# Mutating a minibinder against a TetR-family domain

The target is the transcriptional regulator TetR C-terminal Proteobacteria type domain-containing protein from Polystyrenella longa.

Target sequence: MILETLISESVRLEEVARFYFQKVLVPTRRMFKRFVKKGIDKGEFRDTPIVNEPIVIVGPALMAAVWKLKFENAEKLNTIRWIEAYFDLVIQGLQNTDQT

Starting binder: MLSERERHARAVVRFKRRVKDALRPLADDEDDEREVGRVAFALLQPLGLADAPEDLVERLEEIDDPDEAVEFVREHIGDDD

Computed backbone of the complex, before any changes:
């Protein structure tokens, strides 16, 4: 029955979202309060609005996990390439690019 | 020859190591470095390790060398292909 399928899939999606909220978003927010502020003060990081919105960091990782759970039949996610792009976006996006 | 799970584990552990290295100047002690590593590993764990036994994933989380991570997966977790 279509309803049973929808309930089953919504339970799996809720489990993924709970994992990212409890294990990733909350600790990431805590880490940002300490590290990124220090990095900006020391000139290691750009003064960037990313520091105020850690969900921008967590969101793409959550989407990739949902992709592997729900959308891989339609299009396989190249996980290796995705991880490389994610590192580039997150770390180099925070780092001060005016340094040599 | 690396399996898909081995490649994913290497990539996740390499990501963790690179994040820890990038944030190392800001870490005051080992607890800070462990927290950075835990968050970095947790971000990407579901992409390639979601179906691995939890106790083995916890041991893999403590590995900082990507080549060691490959050997660990090969020896203890196996191939999901």
């Amino acid at each position: 029955m279509i309803l049973e399928t929808l309930i089953s899939e919504s339970v799996r999606l809720e489990e993924v979202a709970r994992f990212y909220f409890q294990k990733v978003l909350v600790p990431t927010r805590r880490m940002f309060k300490r590290f990124v502020k220090k990095g900006i003060d020391k000139g290691e990081f750009r003064d960037t609005p990313i520091v105020n919105e850690p969900i921008v960091i967590v969101g793409p990782a959550l989407m990739a996990a949902v992709w592997k759970l729900k959308f891989e039949n339609a299009e396989k996610l190249n996980t290796i390439r995705w991880i490389e792009a994610y590192f580039d976006l997150v770390i180099q996006g925070l780092q001060n690019t005016d340094q040599t | 020859m690396l399996s898909e799970r081995e490649r994913h584990a290497r990539a996740v552990v390499r990501f963790k190591r690179r994040v820890k290295d990038a944030l190392r100047p800001l870490a005051d002690d080992e607890d800070d470095e462990r927290e950075v590593g835990r968050v970095a590993f947790a971000l990407l764990q579901p992409l390639g390790l979601a179906d691995a036994p939890e106790d083995l994933v916890e041991r893999l989380e403590e590995i900082d060398d990507p080549d060691e991570a490959v050997e660990f997966v090969r020896e203890h977790i196996g191939d999901d292909d």

All structures and binding effects here are computed estimates that only experiments could confirm.

## 1. D32E and Q45L

With D32E and Q45L, the binder performs about the same in silico as its parent, the best design so far, so neither is kept. D32 forms a salt bridge with target R34 and rests against target F35. The longer glutamate does both and also reaches target K38, but to no net benefit. Q45 only grazes target F19, and leucine finds no lasting partner.

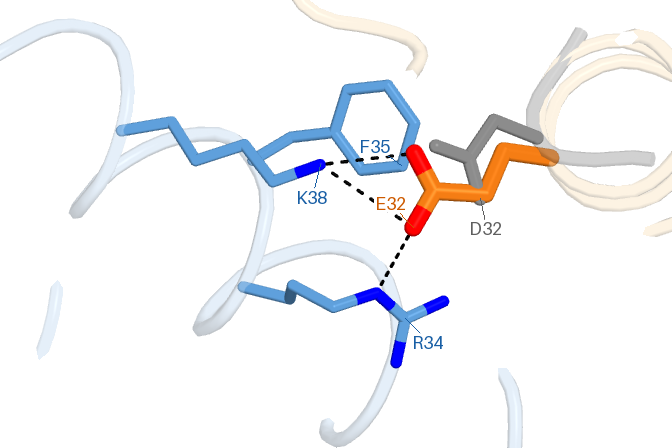
D32E beside target R34, F35 and K38, with the old side chain gray, the new one orange and target residues blue. In every panel, a dashed line is a polar contact in that particular model; the discussion ignores those that don't recur across predictions.

## 2. A42M

The predicted effect of A42M is neutral, and the parent stays. Alanine lightly brushes target F19, Y20, K23 and V24. Methionine, despite its reach, only skims K23 and V24, apparently finding no pocket to fill.

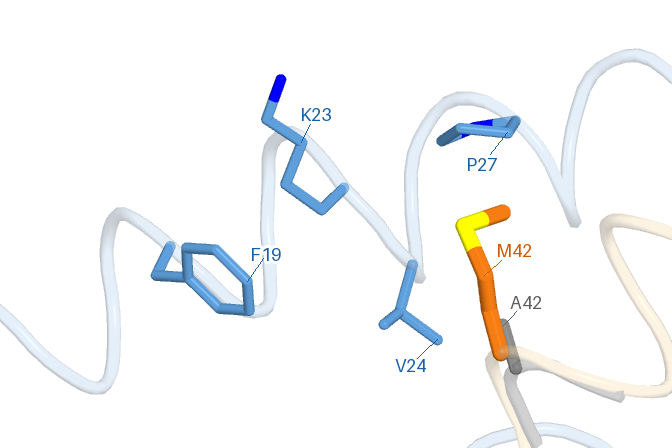
A42M with target F19, K23, V24 and P27.

## 3. R18Q and L23H

The R18Q and L23H mutant badly underperforms in silico, with no reliable bound structure. In the parent, R18 pairs with target E84 and lies against target F87, while L23 meets target F45. Losing the charge pair or putting a polar ring into an oily contact could each be responsible.

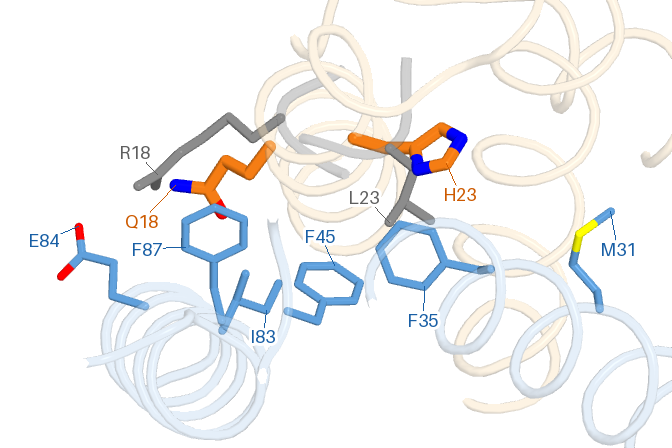
R18Q and L23H with target M31, F35, F45, I83, E84 and F87.

## 4. R7K

R7K makes no real predicted difference and is dropped. Arginine lies against target I80, whereas lysine hardly reaches it, suggesting that this contact contributes little.

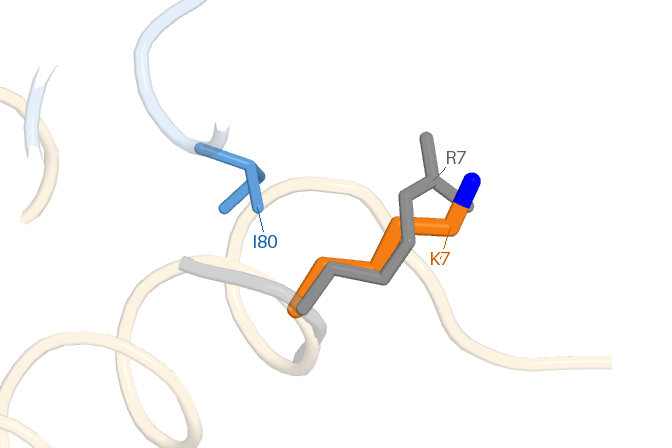
R7K next to target I80.

## 5. L23E

For L23E, the predicted effect is strongly negative, and the binder has no convincing placement. Leucine gives target F45 a hydrophobic partner. A carboxylate there would probably have to shed water with no opposite charge to compensate.

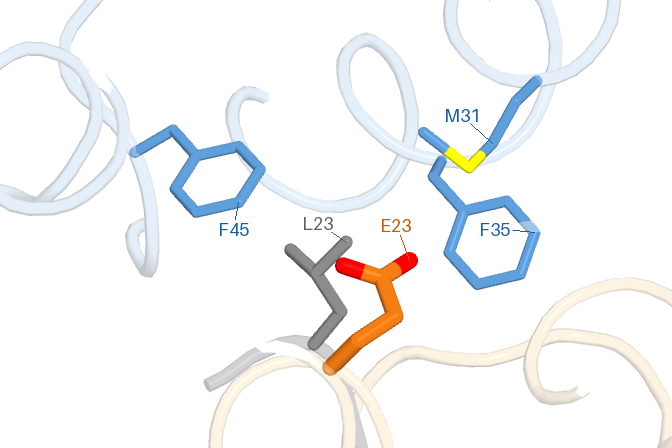
L23E overlaid on the parent's pose, near target M31, F35 and F45.

## 6. V19L

V19L ties with the parent in silico and is not retained. Valine nestles against target F87 and I91, while leucine touches these and target F32 only lightly. The site seems to tolerate a larger hydrophobic residue without rewarding it.

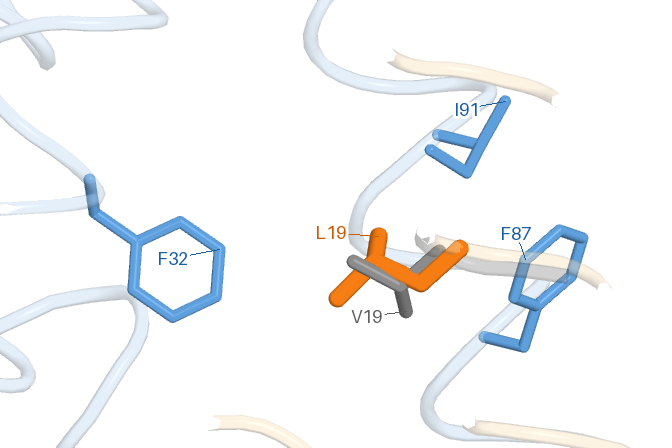
V19L among target F32, F87 and I91.

## 7. F15D, A27Y, L44F and L47K

Combining F15D, A27Y, L44F and L47K has a large negative predicted effect and leaves no dependable pose. In the parent, F15 and L44 cover target W82, I83, Y86 and F87 between them, A27 meets target F35, and L47 sits among target A64, A65, K68, T79 and W82. Introducing charges at 15 and 47 is a plausible cause, though added bulk at 27 or 44 could also hurt.

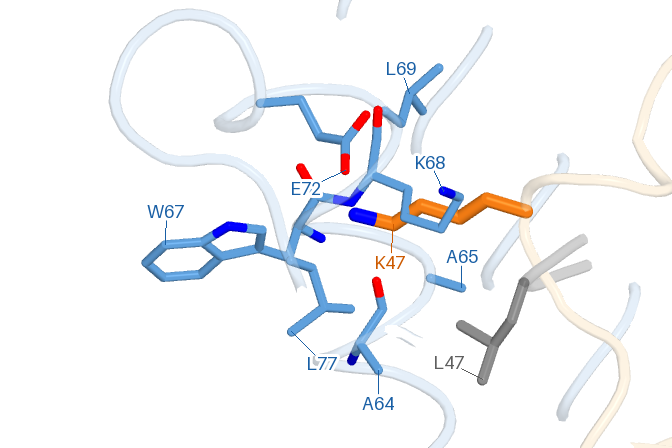
L47K overlaid on the parent's pose, near target A64, A65, W67, K68 and L69.

## 8. V36E

V36E underperforms in silico, and its placement is uncertain. Valine, on the binder's second helix, sits against target M31 and F35. These nonpolar side chains are likely poor company for a charge.

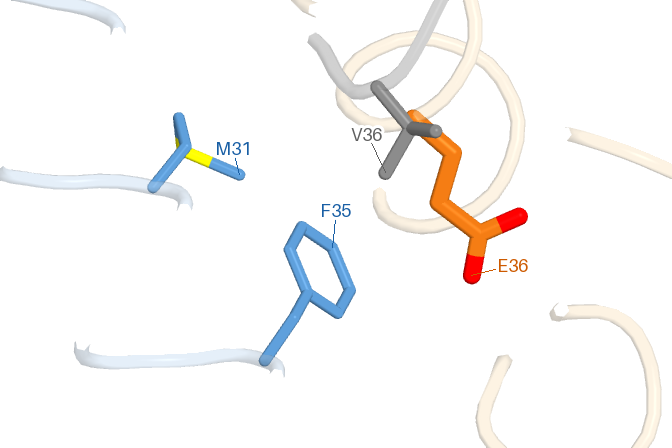
V36E beside target M31 and F35.

## 9. A11M and L26Y

Together, A11M and L26Y outperform the parent in silico, and both carry forward. On the binder's first helix, A11 scarcely reaches target I80 and I83, while methionine settles against both and target E84. Tyrosine preserves L26's contacts with target F35, K38, G39 and F45, including a backbone hydrogen bond to K38, and adds a hydrogen bond to target E44. Either the fuller packing or the new polar contact could explain the gain.

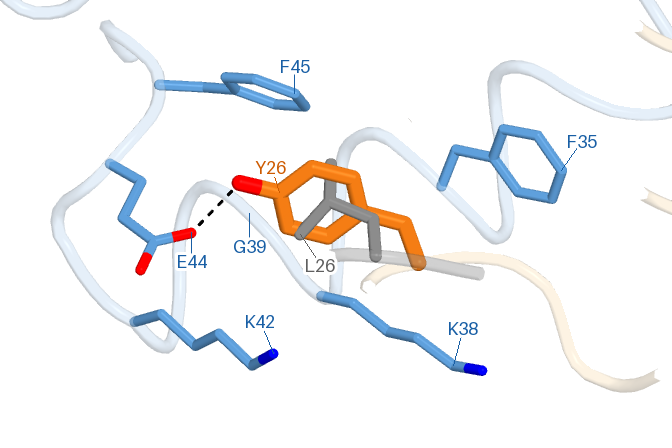
L26Y with target F35, K38, G39, K42, E44 and F45.

## 10. L23K and D32E

The predicted effect of L23K with D32E is sharply negative, and no credible complex emerges. The parent's L23 now leans on target F35, and D32 still pairs with target R34. Since D32E was tolerated in mutant 1, suspicion falls on lysine, another charge at this hydrophobic position.

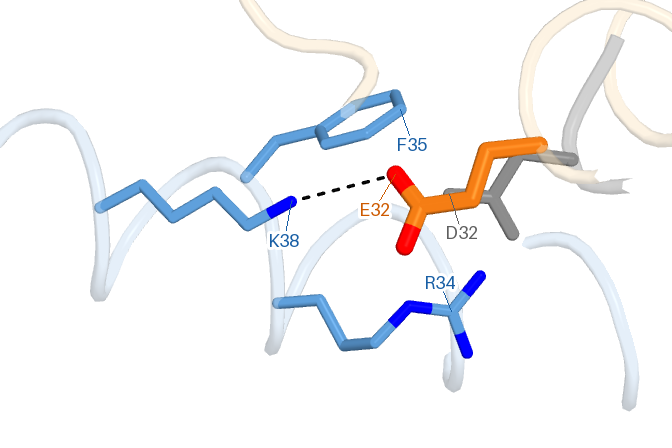
D32E near target R34, F35 and K38.

## 11. A27G, E35N, A42V and L47F

A mutant carrying A27G, E35N, A42V and L47F underperforms in silico. The binder shifts: phenylalanine at 47 keeps target A65 but trades A64, K68 and W82 for Y20, L62 and L69. Valine at 42 moves from target F19 to K23 and V24, asparagine at 35 gives up target M31, and glycine at 27 loses a faint touch on target F35. The ring may fit leucine's site poorly, but no mutation is isolated.

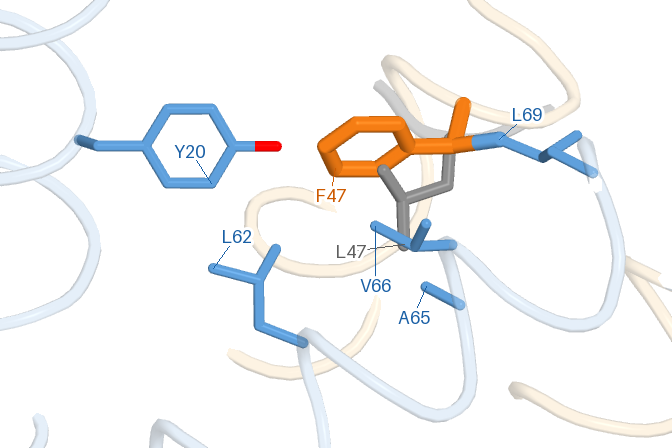
L47F with target Y20, L62, A65, V66 and L69, the old binder overlaid on the new pose.

## 12. R7M and Y26N

R7M plus Y26N falls far below the parent in silico, without a trustworthy pose. R7's contact with target I80 seemed dispensable in mutant 4, making Y26N the likelier cause. Asparagine is probably too small and polar to cover target F35 and F45 while reaching E44.

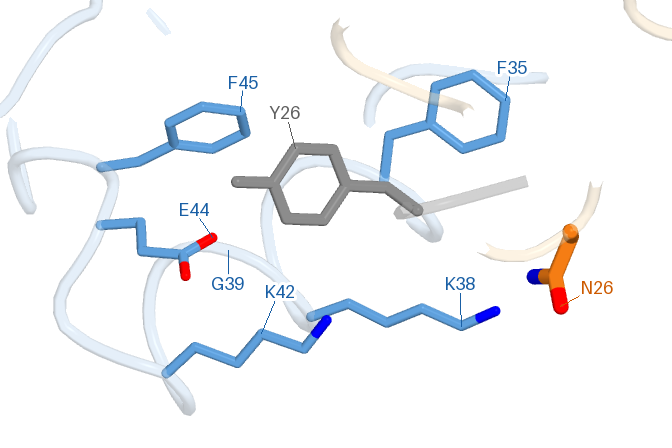
Y26N overlaid on the parent's pose, near target F35, K38, G39, E44 and F45.

## 13. V39E

For V39E, the predicted effect is positive, and this mutant becomes the parent. Glutamate keeps valine's contacts with target P27 and M31 but loses V24. The binder shifts, forming salt bridges from its D32 to target K38 and its E35 to target R34, while its D28 releases R34. E39 makes no salt bridge itself, so the benefit may be indirect.

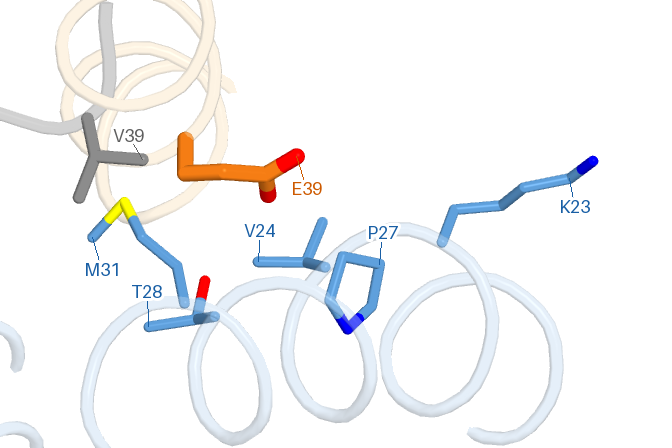
V39E with target K23, V24, P27, T28 and M31.

## 14. V19L, V36T, L44I and L47D

With V19L, V36T, L44I and L47D, the binder underperforms heavily in silico. Threonine at 36 loses target F35, isoleucine at 44 loosens the hold on target A61 and L62, and aspartate at 47 exchanges target A65 for L69. Leucine at 19 keeps target F87 and adds F32. As V19L was neutral earlier, poorer hydrophobic packing along the second helix is the likelier explanation.

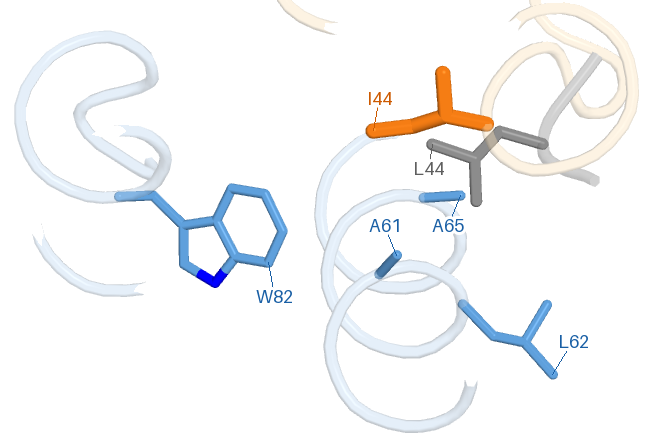
L44I near target A61, L62, A65 and W82.

## 15. E4F, L23R, Y26F and L44F

E4F, L23R, Y26F and L44F together have a strongly negative predicted effect, with no reliable docking. Arginine puts a charge where L23 meets target F35, and Y26F removes the hydroxyl available to target E44. Rings also replace E4, beside target L69, and L44, beside target A61 and L62. L23R fits the earlier pattern at that position, though the others may contribute.

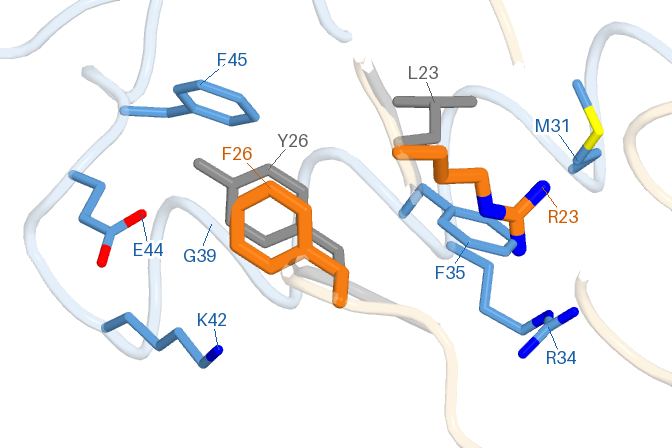
Y26F and L23R overlaid on the parent's pose, near target M31, F35, E44 and F45.

## 16. H8Y, A22L, E39V and L47I

The H8Y, A22L, E39V and L47I mutant outperforms the parent in silico, and all four are kept. The pose shifts again. Tyrosine at 8 lies across target T79, I80 and I83, where histidine met L69. Isoleucine at 47 contacts target A61, A64 and W82 as well as leucine's A65. Position 22 leaves target F87 and only brushes F45 and I91, while the restored V39 keeps target P27 and M31. Broader packing at 8 and 47 may drive the gain, but the credit cannot be divided.

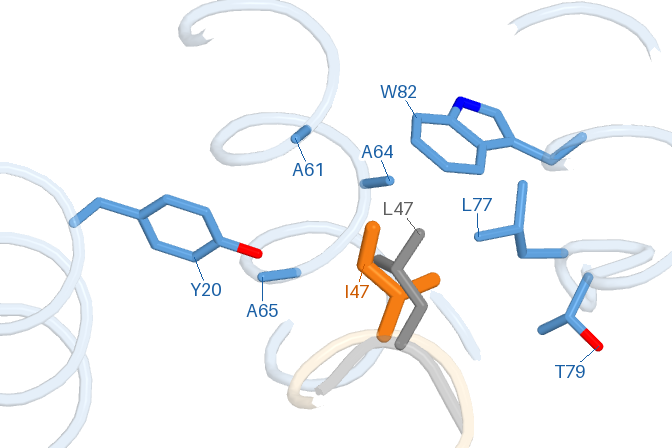
L47I with target A61, A64, A65 and W82, the old binder overlaid on the new pose.

## What this target wants

Mutant 16 is the best design overall, far outperforming the start in silico with a confidently modelled interface. It carries H8Y, A11M, A22L, L26Y and L47I.

Final binder: MLSERERYARMVVRFKRRVKDLLRPYADDEDDEREVGRVAFALLQPIGLADAPEDLVERLEEIDDPDEAVEFVREHIGDDD

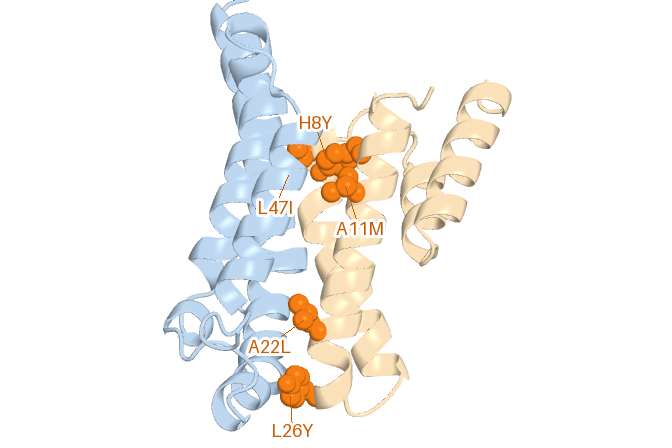
The whole final complex, with the target pale blue, the binder pale orange and side chains that differ from the start as orange spheres.

The predictions favor a broad hydrophobic face across two binder helices. On the first, Y8, M11 and F15 cover the target helix from T79 to V90, and L23 meets target F35 and F45. Binder Y26 shares that aromatic patch and hydrogen-bonds to target E44. On the second, aliphatic V36 rests on target M31 and F35, while L43, L44 and I47 fill the region around target A61, W82 and Y86.

Charges appear best placed near complementary partners, with binder E4 by target K76 and binder D28, D32 and E35 by target R30 and R34. Binder position 39 accepts valine or glutamate, depending on context.

The clearest things to avoid are polar or charged residues at binder position 23 and glutamate at 36. Charges at 15 or 47, a small polar residue at 26 and phenylalanine at 44 or 47 also look unfavorable, though each appears only alongside other mutations.